Interviewer: This site on a bacterial DUF3010 domain-containing protein mixes acidic and basic side chains with a helical face and an aromatic loop. A binder has to cover the nonpolar parts while accommodating charges of both signs. We begin with an 85-residue minibinder.

Target: MNICGIELKANQTILAVQIDGEYKDLKTKKITLEDDEKQESIRSYCNDLLVFLTQNDIEQVYIKKRAKKGNFAGGAVTFKMESLIQLNPKCTVDLVSAQAMGSFERKNSIEYPEALNKYQEQAYLTILTSK

Starting binder: DEAAKLRALRRLARRLRRYMRAGDRAGALRIAKRMAASGIKDPKYLRLINAFIAALESPSASEEELYEGYDAVRDIVDDLEEELQ

Here is the predicted structure of the unmutated complex.
């Protein structure tokens, strides 16, 4: 059971992979959409994403949900990446709300793996929240 | 000096996280106000912190809005750390 958690931040897709309940310390921890206004850049991002999902036999993706409206709405590029991830032909994608993640943190004592970088913690938390 | 300011801001962010995890809105509000007063100059970041303060003060703000605001404020500290390096 190969699961990928994702946090979308600025123009970066931050990745954390769990295989059979354990964090897998992969080399690739981010995929960048270099220029969301250039078709070739978008195609390159999609190809990098598909290669990553295929190479690691990912079956399920969780993405931290961003608000579309209001004072805390996510940046436009993050929603472009979100939809491009949802279009992938390989695996299932579900969104995880900030409230669900916060509630999970409130109710659980979480000890993140040593090999997990701090900037990956939100991505990994999407997986933990969804179990 | 900038490093010292950032260390102080990181300490505030850790306290904010603790209050948010405890469901303590009054504590979170006190910390958010200290973050707004901490010397952050970028008006984009100040707008986000002030929006979070307003959400914490609002009796009608939803739990989802409060967590979205907290998340935005946490991102500010991470962004400032990256900019310094």

How do they meet?

Designer: Every structure and binding effect here is computed, and none is measured. On binder helix 4, Glu63, Glu64 and Tyr67 lie against the target helix around Gln99, Arg74 hydrogen-bonds to target Gln122, and several aspartates pair with target Lys9, Lys64 and Arg66. Helices 3 and 4 meet the target's loop residue Phe72, while Arg17 on helix 1 pairs with target Glu105. Each variant mutates the incumbent, the best binder so far.

Interviewer: Is p.Glu64Gln with p.Gly69Met, p.Asp71Trp and p.Arg74His an upgrade over the start?

Designer: No, it's a large predicted downgrade. These helix 4 mutations remove charged groups, including the one bridging to target Lys64 and Arg66, and add bulk. No reliable pose emerges, so the cause stays open.

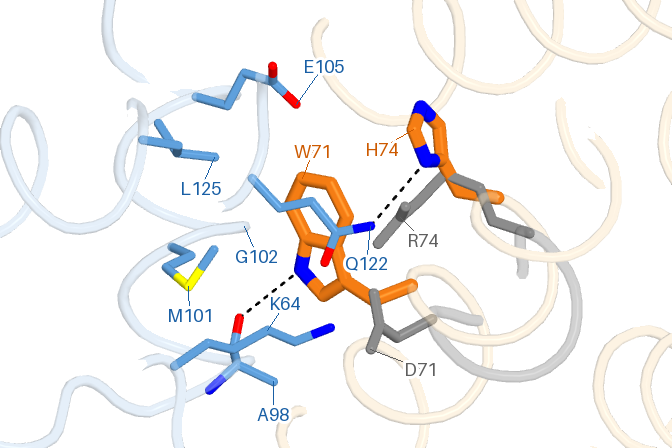
Mutations p.Asp71Trp and p.Arg74His with target Lys64 and Gln122, showing old side chains gray, new ones orange and target residues blue. These views use one predicted model apiece and draw its polar contacts as dashes; some don't hold up in repeat predictions, and the text doesn't count them.

Interviewer: What happens to binding with p.Ala55Val and p.Glu65Leu?

Designer: It is predicted to rise sharply, and this becomes the incumbent. On helix 3, Val55 reaches target Phe72, where alanine makes no steady contact. On helix 4, Leu65 replaces a charged side chain against that ring, and binder Ala72 joins in. A more nonpolar pocket plausibly suits the ring, though neither mutation can take sole credit.

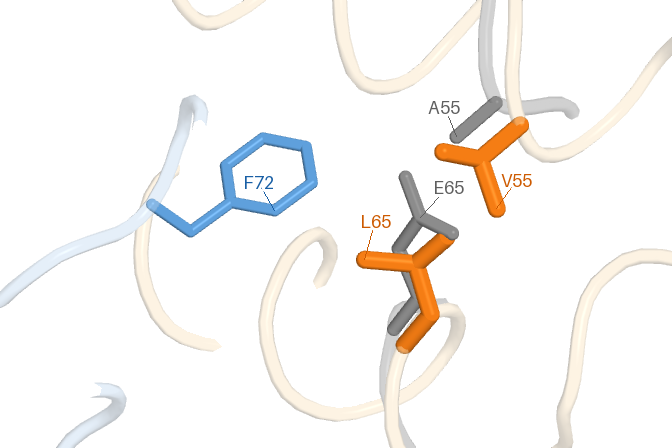
Mutations p.Glu65Leu and p.Ala55Val with target Phe72.

Interviewer: Is the variant with p.Val55Phe and p.Tyr67Arg worse at binding than the incumbent?

Designer: Yes, it is predicted to be far worse. Binder Phe55 touches target Asn71 as well as Phe72. Binder Arg67 gains a salt bridge to target Glu105 but loses tyrosine's contact with Gln99, and binder Glu63 and Glu64 lose interactions with that glutamine too. The new charge pair apparently cannot compensate.

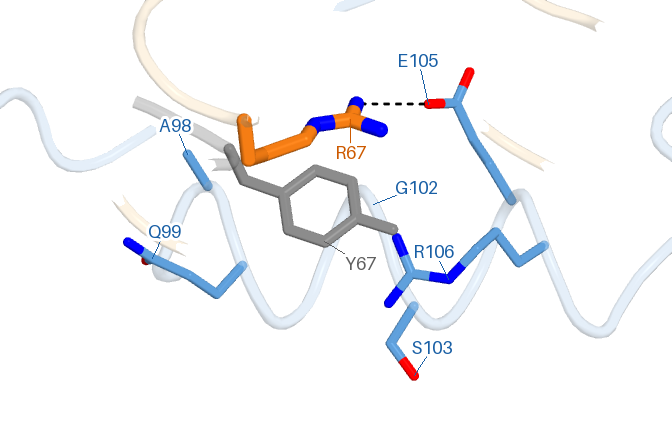
Mutation p.Tyr67Arg with target Ala98, Gln99, Gly102 and Glu105.

Interviewer: Describe how the variant with p.Ala51Gln, p.Glu64Met, p.Tyr67Leu and p.Asp75Glu binds.

Designer: Much more weakly than the incumbent, by prediction. Binder Leu67 keeps target Gln99 but misses Ala98 and Gly102, which the broad tyrosine ring covers. Binder Met64 trades a backbone hydrogen bond for packing, Glu75 lacks the bridge to target Lys9, and binder Gln51 keeps alanine's partners. Several losses may add up.

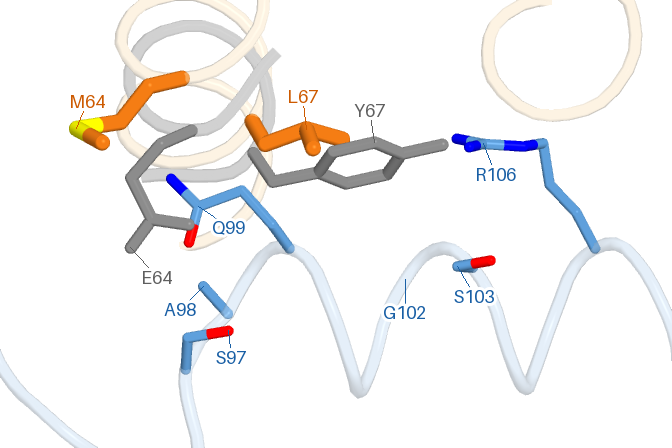
Mutations p.Tyr67Leu and p.Glu64Met with target Ala98, Gln99 and Gly102.

Interviewer: After p.Glu63Leu, p.Glu68Gln, p.Asp71Gly and p.Asp78Glu, does the binder attach better?

Designer: Yes, it is predicted to, and all four carry forward. On helix 4, the longer Glu78 forms a salt bridge with target Lys9, which aspartate only grazes. Binder Leu63 and Gln68 keep contact with target Gln99 and Phe72 respectively, and binder Glu64 gains a hydrogen bond to the backbone of target Ala98. The gains seem to outweigh the salt bridges lost from positions 63 and 71.

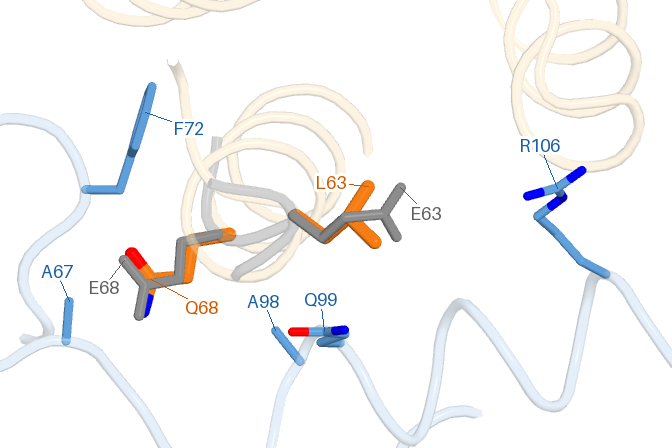
Mutations p.Glu68Gln and p.Glu63Leu with target Phe72, Gln99 and Arg106.

Interviewer: Is p.Phe52Val with p.Leu63Met, p.Glu64Arg and p.Arg74Leu an upgrade?

Designer: No, it's a steep computed downgrade. Binder Arg64 loses glutamate's hydrogen bonds to the target backbone at Ala98 and Gln99, and binder Leu74 touches target Gln122 without hydrogen bonding. Binder Met63 loosens from target Gln99, although binder Val52 rests on target Phe72. The missing polar bonds are a likely cost.

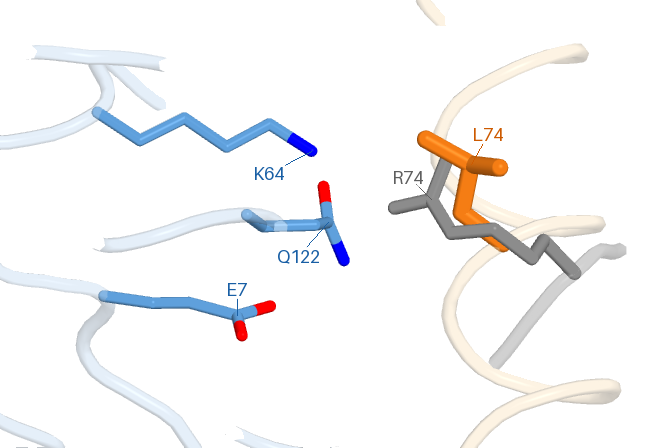
Mutation p.Arg74Leu with target Glu7, Lys64 and Gln122.

Interviewer: What happens to binding with p.Asp1Ser, p.Leu6Val, p.Tyr70Gln and p.Ile76Val?

Designer: It is expected to go up, making this the incumbent. These positions, at the amino terminus and on helices 1 and 4, make no steady target contact before or after. However, binder Arg17 now bridges to target Glu105 and Glu121. The benefit may be indirect, and the contacts don't say which mutation causes it.

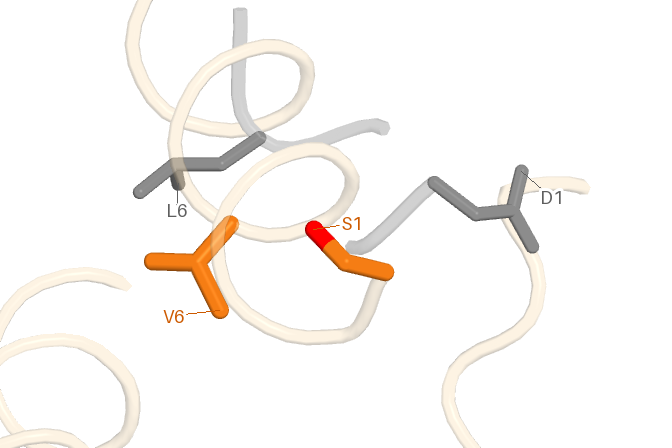
Mutations p.Asp1Ser and p.Leu6Val, with no target residue close enough to draw.

Interviewer: Is the variant with p.Arg17Asn and p.Glu64Lys worse at binding?

Designer: Yes, far worse in the prediction. Binder Asn17, shorter and neutral, loses both of arginine's salt bridges. Binder Lys64 only brushes target Gln99. A carboxylate can accept hydrogen bonds from backbone amides, whereas lysine's side chain cannot, so two anchors probably go together.

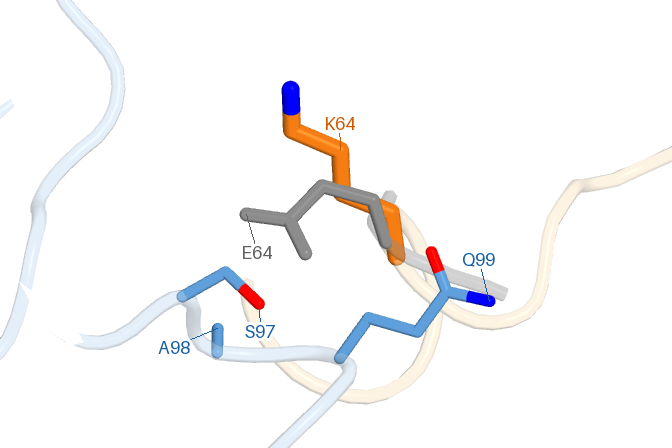
Mutation p.Glu64Lys with target Ser97, Ala98 and Gln99.

Interviewer: Describe binding with p.Arg17Lys, p.Ala22Val, p.Ala51Glu and p.Glu78Lys.

Designer: It is modelled as weaker than the incumbent's. Binder Lys17 keeps the charge but not the salt bridges, suggesting that arginine's reach and shape matter. Binder Lys78 puts a positive charge beside target Lys9. Binder Glu51 gains a hydrogen bond to target Asn71, while position 22 stays peripheral.

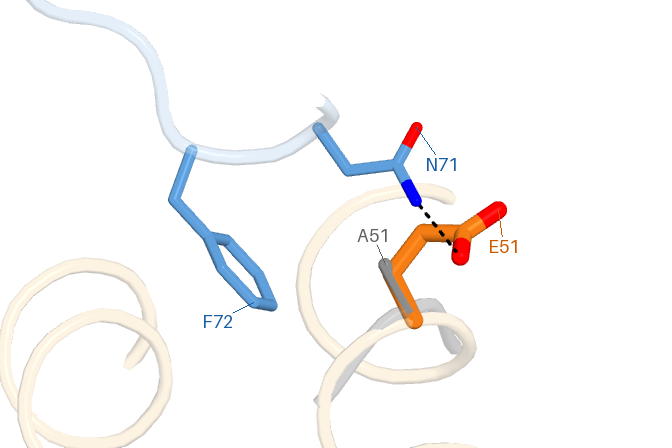
Mutation p.Ala51Glu with target Asn71 and Phe72.

Interviewer: After p.Ala22Asn, p.Phe52Arg, p.Leu63Met and p.Glu78Asp, does it attach better?

Designer: No, it is predicted to attach far less well, with no dependable pose. Placing a charge at position 52 near target Phe72 could hurt, as could shortening the acid paired with target Lys9, but both are conjecture.

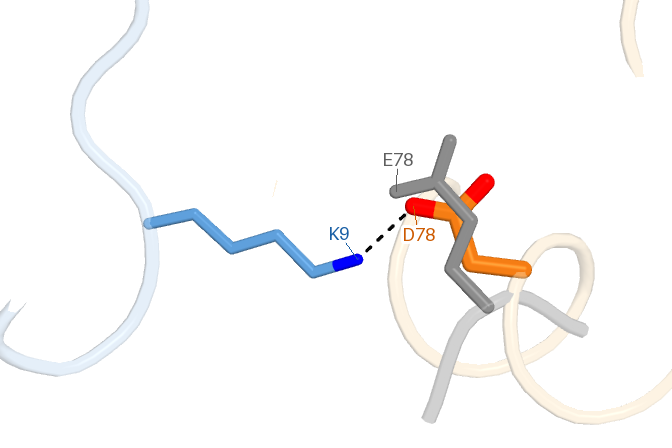
Mutation p.Glu78Asp with target Lys9.

Interviewer: Is p.Leu48Tyr with p.Ala51Val an upgrade?

Designer: No, it's a large predicted downgrade. Both helix 3 positions keep their neighbours, target Asn71 and Phe72, but binder Val55 comes off the ring and binder Asp79 loses its bridge to target Lys9. Extra bulk may shift how the helix sits, despite new polar contacts elsewhere.

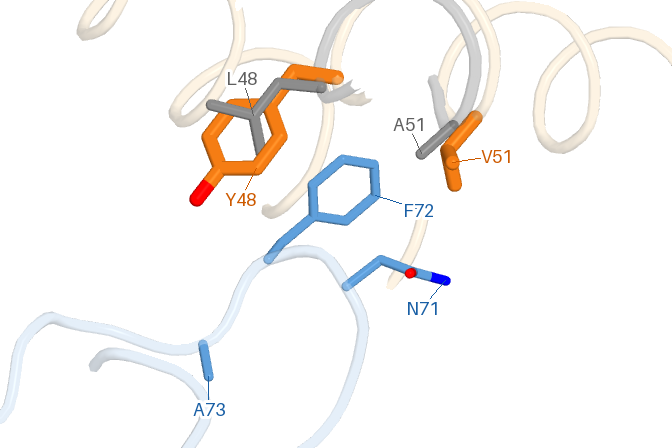
Mutations p.Ala51Val and p.Leu48Tyr with target Asn71, Phe72 and Ala73.

Interviewer: What happens with p.Arg21Lys, p.Leu65Ala, p.Tyr67Pro and p.Glu78Lys?

Designer: Predicted binding falls sharply, and the pose is uncertain. Proline removes the ring lying on the target helix and may distort binder helix 4. Alanine offers target Phe72 less surface, and binder Lys78 could repel target Lys9. Any of these might contribute.

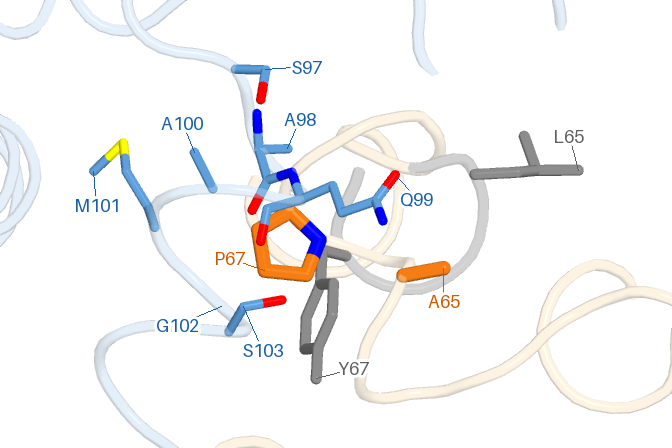
Mutations p.Tyr67Pro and p.Leu65Ala laid onto the incumbent's pose, with target Ala98, Gln99 and Gly102.

Interviewer: Is the variant with p.Ser38Ala, p.Ile49Val, p.Leu66Ile and p.Glu83Gln worse at binding?

Designer: No, it is computed to be equivalent, so the incumbent stays. These mild changes, in a loop and helices 3 and 4, involve no steady target contact before or after.

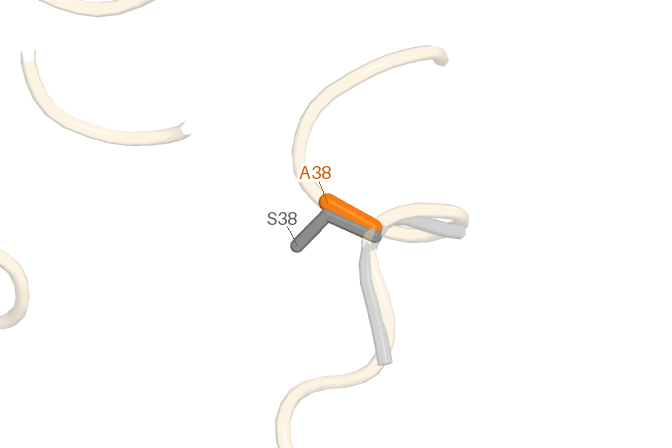
Mutation p.Ser38Ala, with no target residue close enough to draw.

Interviewer: Describe binding with p.Arg74Gln and p.Asp75Leu.

Designer: It is predicted to be weaker than the incumbent's. Both mutations remove like-charge pairings, with target Lys64 and Glu7 respectively. Yet binder Gln74 loses arginine's hydrogen bond and packing with target Gln122, which may outweigh that relief. Binder Leu75 still touches target Lys9, which exchanges binder Asp79 for Glu82 as a partner.

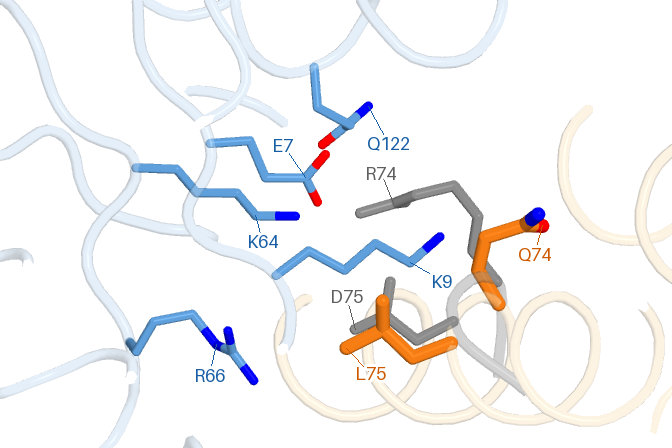
Mutations p.Asp75Leu and p.Arg74Gln with target Glu7, Lys9, Lys64 and Gln122.

Interviewer: After p.Lys44Glu and p.Ser60Asn, does it attach better?

Designer: No, it is expected to attach about as before, and neither carries forward. These helix 3 and loop positions remain off the interface. Binder Asp75 gains a salt bridge to target Lys9 without evident benefit.

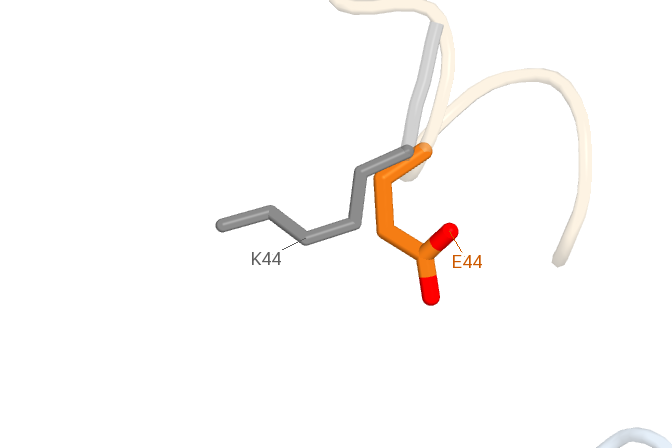
Mutation p.Lys44Glu, with no target residue close enough to draw.

Interviewer: Is p.Ala22Ser with p.Leu48Ala, p.Ala51Met and p.Val55Ile an upgrade?

Designer: No, it's a modelled downgrade. Binder Met51 and Ile55 keep their predecessors' partners on the target's Phe72 loop, and positions 22 and 48 remain marginal. Crowding is possible, but the contacts don't explain the result.

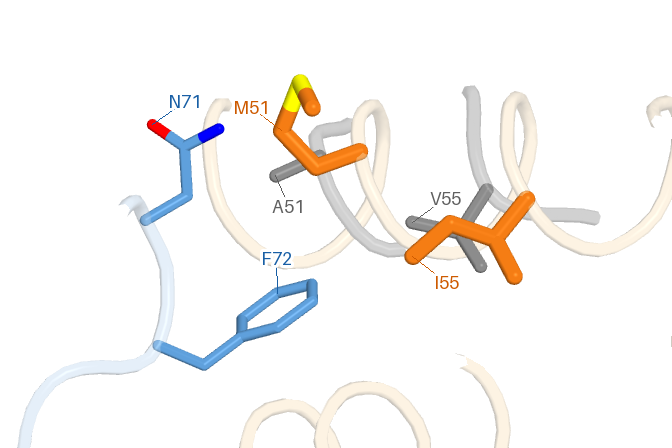
Mutations p.Ala51Met and p.Val55Ile with target Asn71 and Phe72.

Interviewer: What happens with p.Arg17Asn, p.Ala51Leu, p.Glu64Lys and p.Glu78Ile?

Designer: Binding is predicted to drop steeply, with no trustworthy pose. The mutations at 17 and 64 already fare badly as a pair and may suffice. This variant also enlarges position 51 and removes an acid that pairs with target Lys9.

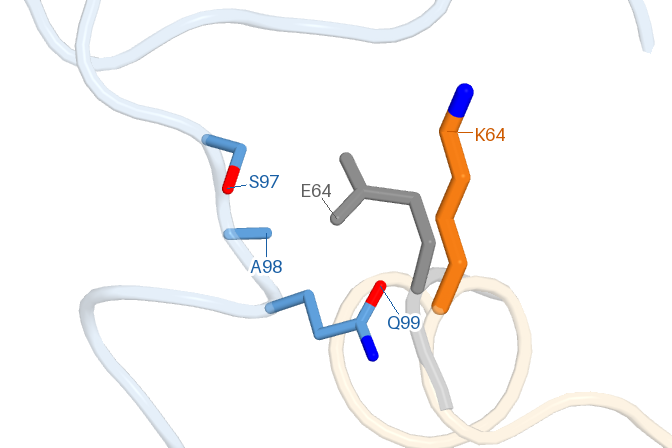
Mutation p.Glu64Lys with target Ser97, Ala98 and Gln99.

Interviewer: Is the variant with p.Ala72Leu and p.Arg74Ser worse at binding?

Designer: Yes, it is predicted to be worse. Binder Leu72 touches target Phe72 as alanine does, but the short binder Ser74 loses target Gln122, and binder Asp79 loses its bridge to target Lys9. This again suggests a role for the arginine, without isolating it.

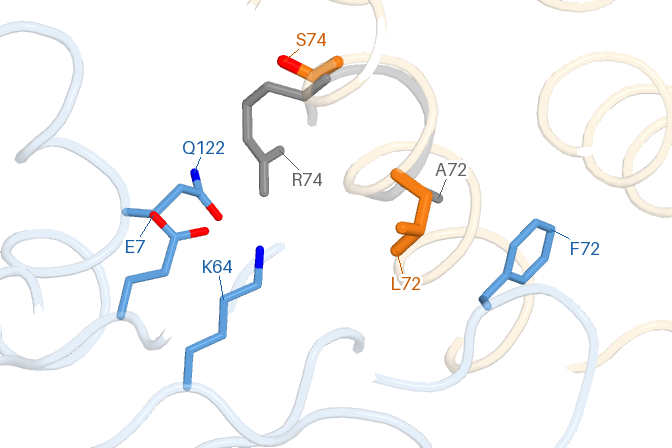
Mutations p.Arg74Ser and p.Ala72Leu with target Lys64, Phe72 and Gln122.

Interviewer: Which design is best overall?

Designer: The one carrying p.Asp1Ser, p.Leu6Val, p.Ala55Val, p.Glu63Leu, p.Glu65Leu, p.Glu68Gln, p.Tyr70Gln, p.Asp71Gly, p.Ile76Val and p.Asp78Glu. It is predicted to bind far better than the start, with a confidently modelled interface.

Final binder: SEAAKVRALRRLARRLRRYMRAGDRAGALRIAKRMAASGIKDPKYLRLINAFIAVLESPSASLELLYQGQGAVRDVVEDLEEELQ

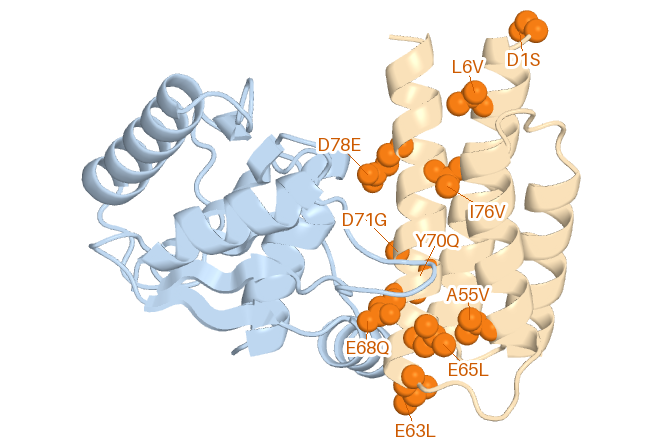
The whole final complex, target pale blue and binder pale orange, with side chains that differ from the start as orange spheres.

Interviewer: What does this target want from a binder?

Designer: The predictions favor a snug, mostly nonpolar pocket for target Phe72, formed by binder Ala51, Val55, Leu65, Gln68 and Ala72. Against the target helix around Gln99, they favor leucine at binder position 63, a hydrogen-bond-accepting glutamate at 64 and tyrosine's broad ring at 67. Charged side chains complete the interface: binder Arg17 for target Glu105 and Glu121, binder Arg74 for target Gln122, and binder Glu78 and Asp79 for target Lys9.

Because the mutations come in groups, each preference is an inference. Still, the predictions argue against enlarging binder Ala51, going bulkier than valine at 55, placing positive charge at 64 or 78, and replacing binder Arg17, Tyr67 or Arg74.